Side-chain swaps in a minibinder against a prokaryotic phospholipase A2

The target, a phospholipase A2 from Streptomycetaceae: MTRVRTALPALAVAVAAALGPGAAPVSAETPLQRADRLMTMGYAEFARQPHAAPFDWETDGCTGLDVARQATFRQACVQHDFGYGNYGPSSTLRLDPTDTRRAWIDKRFYQEMRQICTDQHGSDGQCMADAETIYGGVRLLGGLRW

The starting 67-residue minibinder: MKKKKYTEEELIKEAIALYKKILKNPKNALEKVAKLMKILRLLYKADEGSEEAIDAIDKFVDKYENQ

Backbone model:
Amino acid sequence: MTRVRTALPALAVAVAAALGPGAAPVSAETPLQRADRLMTMGYAEFARQPHAAPFDWETDGCTGLDVARQATFRQACVQHDFGYGNYGPSSTLRLDPTDTRRAWIDKRFYQEMRQICTDQHGSDGQCMADAETIYGGVRLLGGLRW
Amino acid sequence: MKKKKYTEEELIKEAIALYKKILKNPKNALEKVAKLMKILRLLYKADEGSEEAIDAIDKFVDKYENQ
Repeated sequence: MTRVRTALPALAVAVAAALGPGAAPVSAETPLQRADRLMTMGYAEFARQPHAAPFDWETDGCTGLDVARQATFRQACVQHDFGYGNYGPSSTLRLDPTDTRRAWIDKRFYQEMRQICTDQHGSDGQCMADAETIYGGVRLLGGLRW
Repeated sequence: MKKKKYTEEELIKEAIALYKKILKNPKNALEKVAKLMKILRLLYKADEGSEEAIDAIDKFVDKYENQ
């Protein structure tokens, strides 16, 4: 009874009132769990994230696209580069270096490109067609840099 | 006029040949990728909707990527 204030509120503790005994510390995410959170947030939120360790944040943007498509899809490309650069077999962390994960990363890229089209281009048909074609490109060629 | 009708076998053969060209020379690949996606729409009868086009390329890559 007298130990109520000593309980893990100091550690586990920023966790809401849904605390159970032995609640895990807040922010006790594995690198894989943290990367998954980063990959599932929207492109704009991803762009605002601090570049924290242990991840590789290197990016060449949309290298291989013309200047207009690079300008349109850059933030989605940056998030996609994070996926390949941390999950893939060529990465230092190799968080999940499987074909299934690569396909998931590519699909997340497609989803974010479509979101850019909706958010910034009025769901323009050419923007959506470009997203489809660029998705096809990473599906066919992404293995070369994975 | 343009009454050519492709068999399934002809579409598969053309798709694989174009995929190999894309892999061997990635420069300007998006034009070839767009062409390949048109072939895949015909092959899988995905004549409308973005999801059908995406499913077609996924199915093609899953089957042929590691050959």

The site was mostly helical. On the target, Y135, G136, G137, L140 and L141 formed a largely nonpolar patch, bordered by R102, K107, E132 and R139. The binder laid its three helices against it, with V33, I54, I57 and V61 among the hydrophobic contacts and R41, D58 and E65 forming salt bridges. All structures here were computed, so every effect on binding is a prediction, not a measurement. Each candidate was built on the baseline, the best design up to that point.

I22→M with L30→H underperformed the starting baseline by a wide margin in silico. In the binder, I22 of helix 1 had rested on target L141, and L30 of helix 2 on target L65, R69, T133 and I134. The candidate could not be placed reliably, so its contacts were unknown. A polar imidazole may have suited the leucine's mostly nonpolar niche poorly.

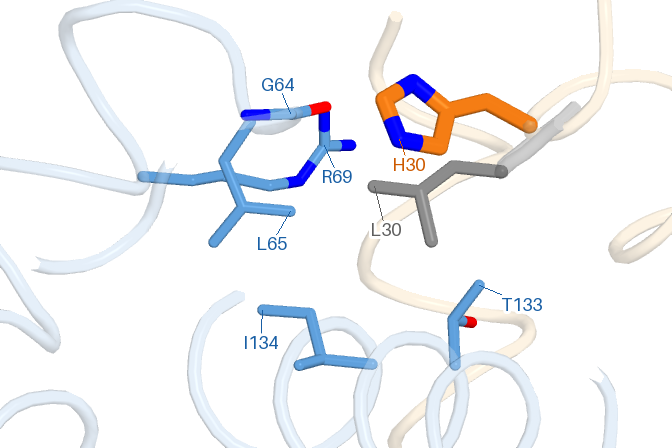
L30→H laid onto the baseline pose near target L65, R69, T133 and I134, with the old side chain gray, the new one orange and target residues blue. Dashes in these pictures mark polar contacts in a single prediction; only those that persist from model to model count as bonds in the text.

Pairing I54→V with I57→E, both in helix 3, gave a candidate that heavily underperformed in silico. The valine kept the isoleucine's partners, but the glutamate left target Y135 and L140 for G136 and R139, and binder F60 also lost L140. Putting a carboxylate into this hydrophobic cluster was plausibly costly.

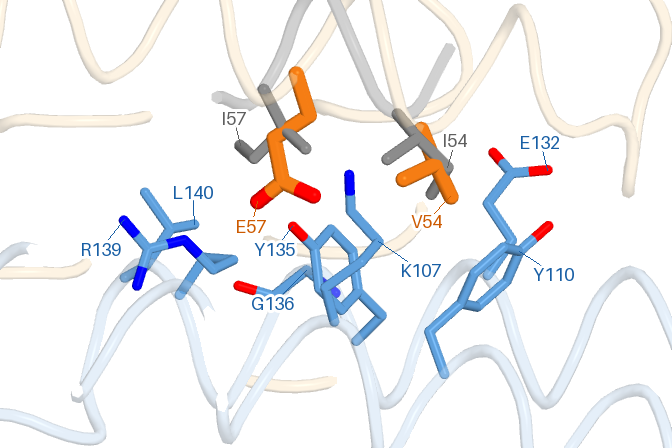
I54→V and I57→E with target K107, Y110, E132, Y135, G136, R139 and L140.

With S50→T and V61→I, the candidate roughly matched the baseline in silico and was not kept. Binder loop residue 50 gave up its hydrogen bond to target E132 and only grazed Y110, while I61 met target R139 and L140 as the valine had. Binder E65 lost its salt bridge to target R102, suggesting that this link was not essential.

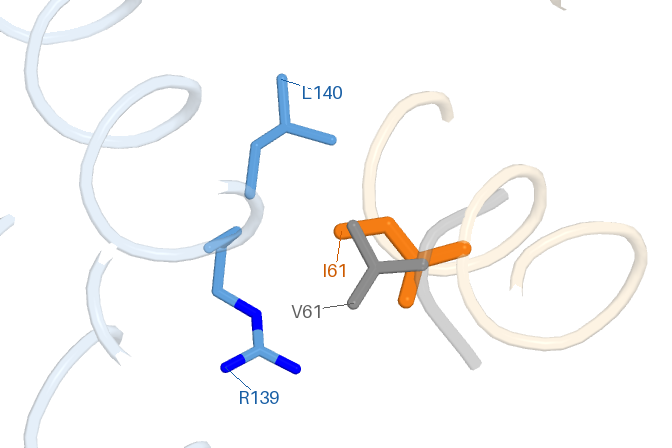
V61→I beside target R139 and L140.

M37→Y plus I57→L underperformed severely in silico. Binder M37, in helix 2, had lain against target E132, and I57 against Y135 and L140. No trustworthy pose emerged, so I could not tell whether the rigid ring or the leucine's different branching mattered more.

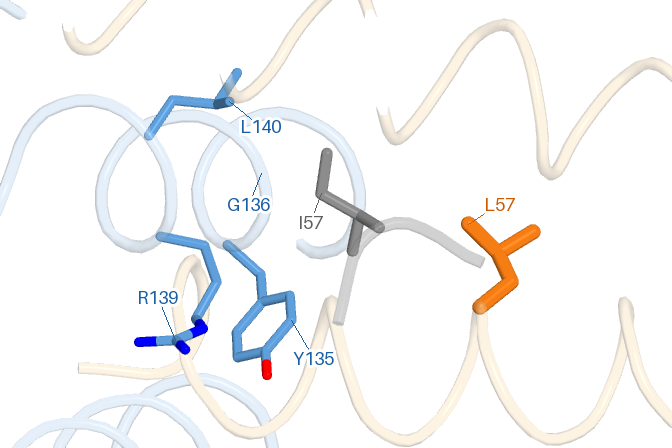
I57→L laid onto the baseline pose near target Y135, G136, R139 and L140.

Combining M37→Y with I54→V also underperformed by a long way in silico. The tyrosine stayed against target E132 and added a hydrogen bond to it, while the shorter valine kept Y110 and Y135 but lost K107 and E132. The new bond may not have made up for thinner packing nearby.

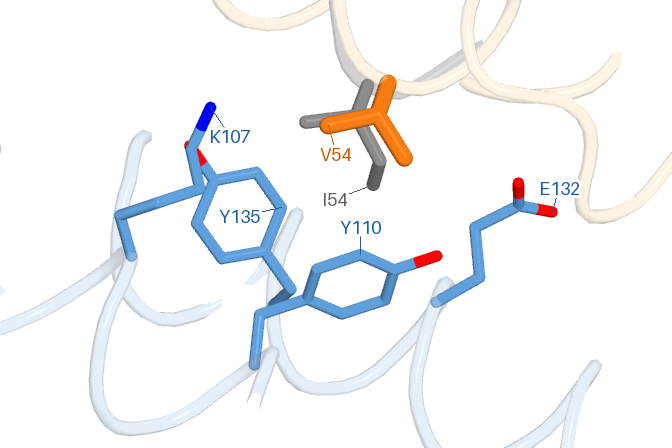
I54→V among target K107, Y110, E132 and Y135.

The candidate carrying A34→Q and I57→Q greatly underperformed in silico. Binder Q34, in helix 2, settled against target T133, which the alanine had only brushed, while V33 lost that contact. Q57 kept target Y135 and hydrogen-bonded to the G136 backbone, but let go of L140. As with glutamate, a polar group at 57 seemed a poor exchange for hydrophobic contact.

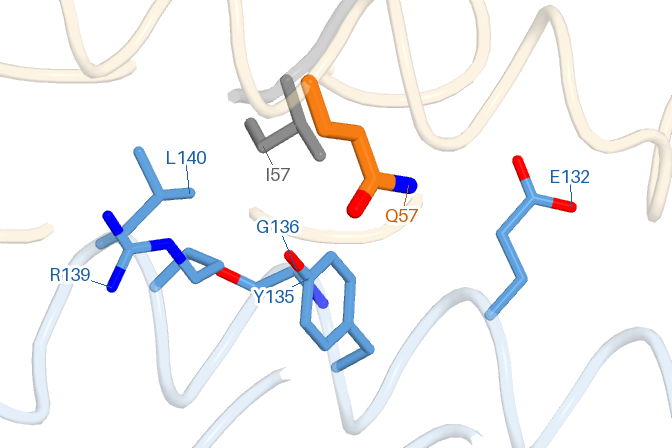
I57→Q near target Y135, G136, R139 and L140.

G49→A with A53→S outperformed the baseline in silico, and both swaps were carried forward. The binder's loop glycine had made no consistent contact, whereas A49 touched target M128 and formed backbone hydrogen bonds to R114 and E132. In helix 3, S53 turned a marginal contact with target E132 into a hydrogen bond. Alanine may have steadied the loop while the hydroxyl helped satisfy the carboxylate, though their contributions could not be separated.

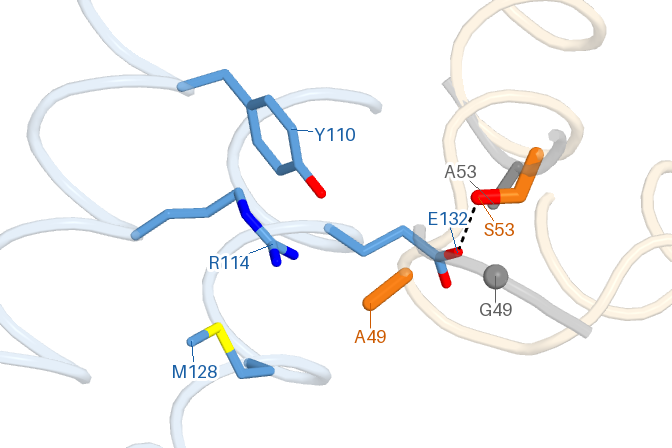
G49→A and A53→S with target Y110, R114, M128 and E132, the old binder laid onto the new pose.

Against this new baseline, A29→I with E65→W underperformed sharply in silico. I29, in helix 2, made fuller contact with target L141 than the alanine had, but binder P26 lost its own. Near the binder's C terminus, tryptophan gave up the salt bridge to target R102 and found no lasting partner, perhaps leaving a large hydrophobic ring exposed.

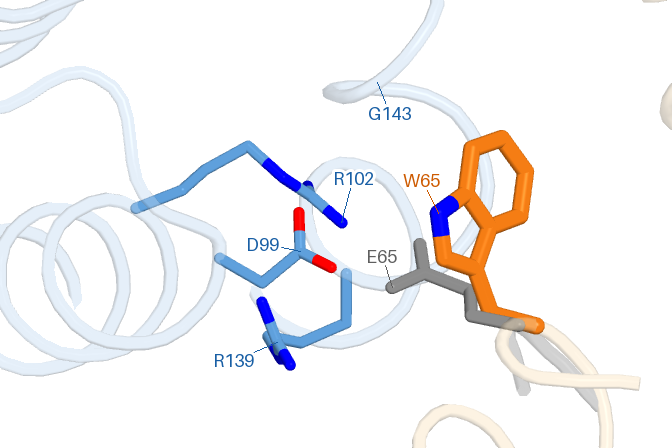
E65→W near target D99, R102, R139 and G143.

Y19→F together with A49→Q underperformed in silico. F19, in helix 1, lay on target L140 as the tyrosine had. Q49 retained target M128 and the backbone hydrogen bond to E132, but not the one to R114. The longer side chain may have seated the loop less well.

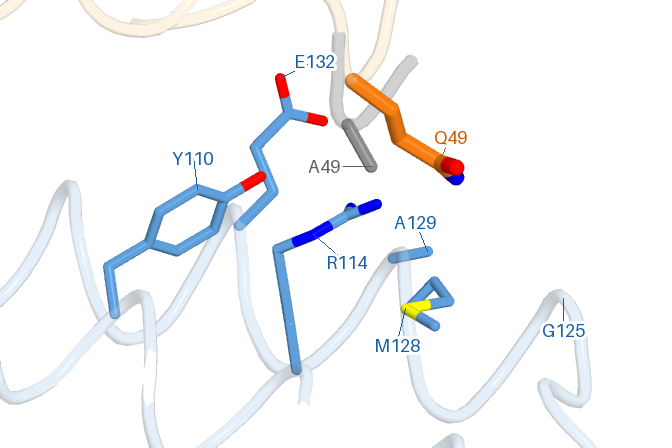
A49→Q near target R114, M128, A129 and E132.

Making R41→K and S53→A produced a candidate that underperformed by a large margin in silico. The lysine in helix 2 preserved the salt bridge to target E132, but alanine could only touch that residue, without the serine's hydrogen bond. Binder S50 gained hydrogen bonds to target Y110 and R114 as A49 lost R114 and M128. Keeping the charge was apparently not enough to preserve this network.

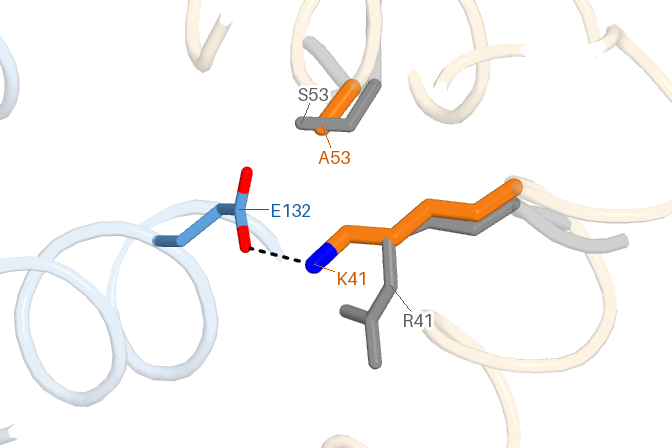
R41→K and S53→A around target E132.

L36→I and E48→H together outperformed the baseline in silico and were both adopted. I36, in helix 2, stayed on target L140. In the loop, histidine kept the glutamate's contact with target A129 while removing a negative charge close to E132, which probably eased repulsion. Helix 1 also engaged more fully: binder Y19 hydrogen-bonded to the target L140 backbone, I22 reached L140 and L23 reached L144. Neither swap could be credited alone.

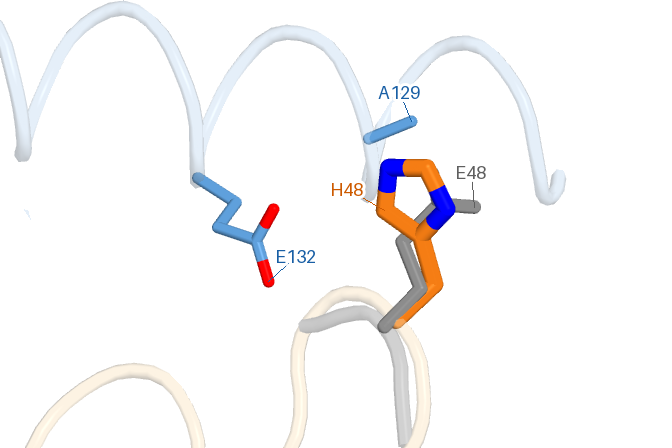
E48→H beside target A129 and E132.

From there, I57→F with V61→W underperformed markedly in silico. F57 added target G136 and R139 to the isoleucine's partners, while W61 kept L140 but lost R139. The recently gained contacts of binder Y19, I22 and L23 all disappeared, as though the larger rings had propped helix 1 away from the target.

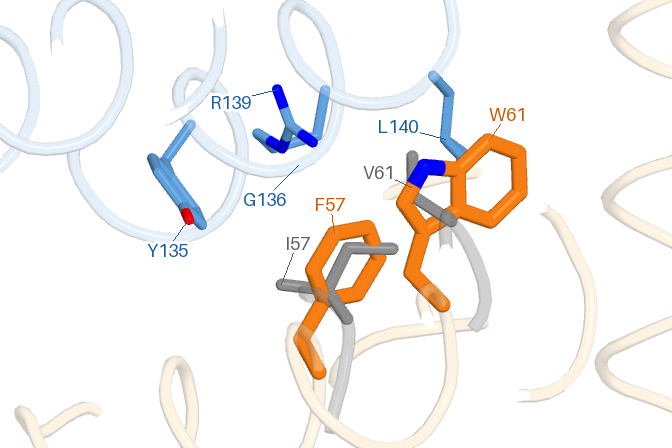
I57→F and V61→W against target Y135, G136, R139 and L140.

A candidate with M37→F and E65→K underperformed badly in silico. The phenylalanine spread from target E132 onto T133 and G136, and the lysine switched the salt bridge from target R102 to D99. However, binder Y19 lost its hydrogen bond, L23 left target L144 and I36 left L140. The local gains seemed to come at the expense of the wider fit.

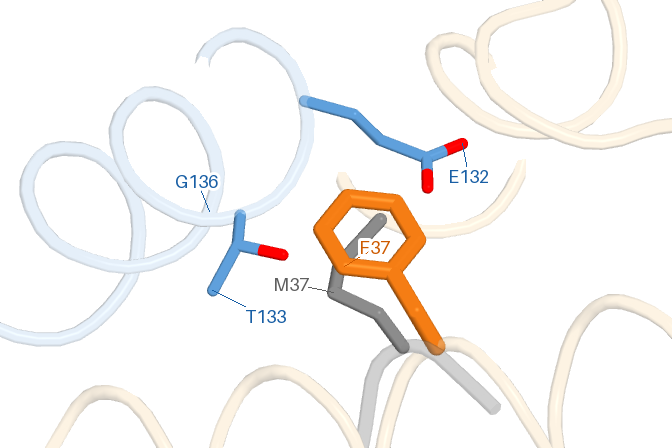
M37→F against target E132, T133 and G136.

S50→G with D58→N underperformed in silico. The glycine made a backbone hydrogen bond to target E132, which the serine by now hardly contacted, but binder R41 lost its salt bridge there and A49 lost target R114 and M128. In helix 3, N58 hydrogen-bonded to target Y135 and R139 but could not reproduce the aspartate's salt bridges to K107 and R139. Both lost charge pairing and a looser loop were plausible causes.

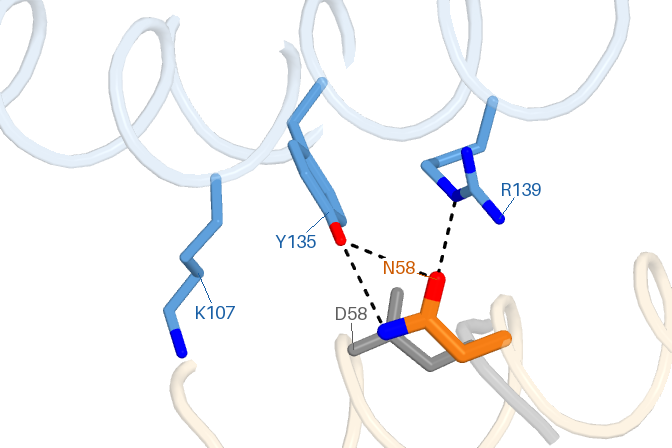
D58→N among target K107, Y135 and R139.

Introducing R41→Y and S50→R left the candidate underperforming drastically in silico. The swaps removed the binder arginine that paired with target E132 and put another in the loop, where the small serine had skimmed that residue. The modeled pose was too uncertain to show whether the new arginine could stand in.

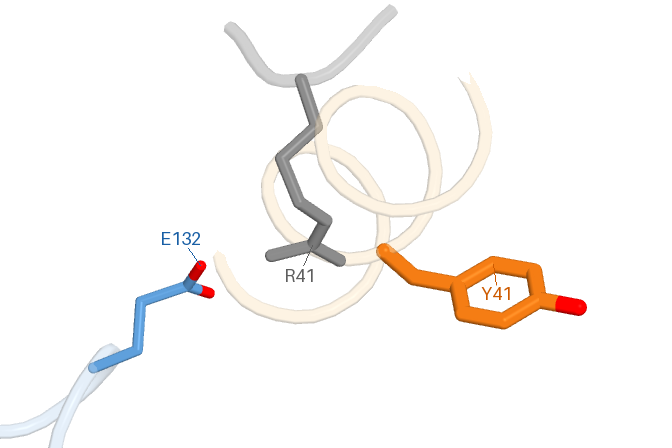
R41→Y laid onto the baseline pose beside target E132.

I36→M alongside I54→Y underperformed steeply in silico. M36 still met target L140, and Y54 kept K107 and Y110, although a backbone hydrogen bond replaced its packing with Y135. Binder V33 lost target L140, L23 lost L144, and Y19 lost its hydrogen bond. The tyrosine may have been too large to let the helices settle.

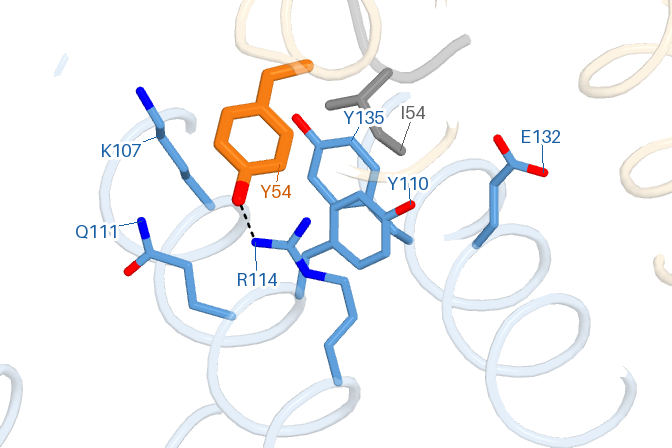
I54→Y among target K107, Y110, R114, E132 and Y135.

When A34→Q was paired with V61→W, the candidate underperformed by a wide gap in silico. The glutamine again improved on alanine's slight contact with target T133, and the tryptophan again held L140 without R139. Binder I22 came off target L140 and D58 stopped resting against Y135, consistent with too much bulk at a close-fitting surface.

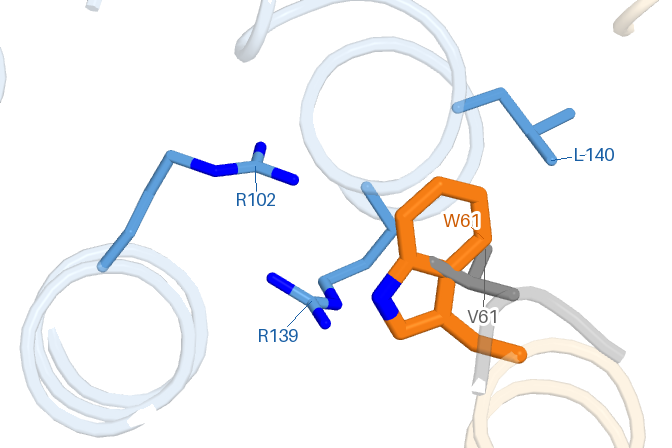
V61→W near target R102, R139 and L140.

I36→L with R41→F strongly underperformed in silico. The restored leucine still touched target L140, but phenylalanine gave up the E132 salt bridge and made no stable contact. The pose shifted, and binder I22, V33 and A49 each lost a target partner. Since leucine had served in earlier baselines, I suspected mainly the missing arginine.

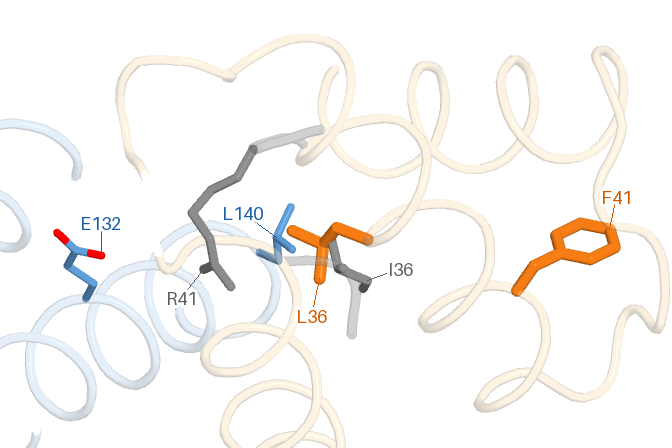
I36→L and R41→F with target L140 and E132.

H48→S plus V61→I underperformed to a large degree in silico. The serine lost target A129 and only just reached E132, while I61 kept R139 and L140. Binder E51 gained a salt bridge to target K107 as D58 lost its own, and L23 left target L144. V61→I had appeared in a neutral pair earlier, hinting at the lost histidine, though that baseline was different.

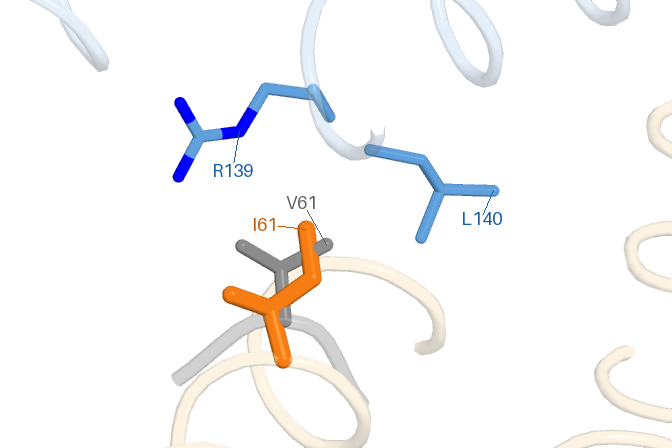
V61→I next to target R139 and L140.

The best design carried L36→I, E48→H, G49→A and A53→S. It far outperformed the starting design in silico, and its interface was modeled with confidence.

Its sequence: MKKKKYTEEELIKEAIALYKKILKNPKNALEKVAKIMKILRLLYKADHASEESIDAIDKFVDKYENQ

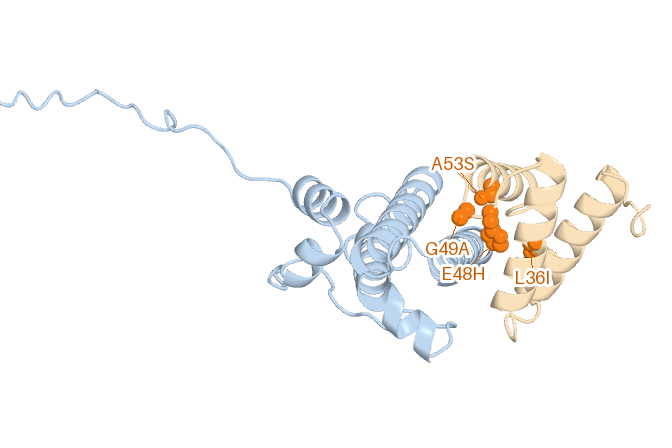
The whole final complex, with the target pale blue, the binder pale orange and the side chains that differ from the start as orange spheres.

Because the swaps came in pairs, preferences at single positions remained inferences. The predictions favored a close hydrophobic fit around target L140, supplied by binder Y19, I22, V33, I36, I57, F60 and V61, with L23 and L30 at the margins and I54 against target Y110 and Y135. Medium-sized aliphatic side chains suited the center. Isoleucine was the preferred residue at 54 and 57, where every candidate with a replacement underperformed in silico.

Around target E132, the predictions favored arginine at binder 41, a small hydrogen-bond donor at 53, and histidine over an acid at 48. Alanine at 49 went with a loop whose backbone reached target R114 and E132. Across the site, they favored aspartate at binder 58, between target K107 and R139. The predicted things to avoid were polar groups at 57, loss of the positive charge at 41, and aromatic rings at 37, 54, 57 or 61, even where these added local contacts.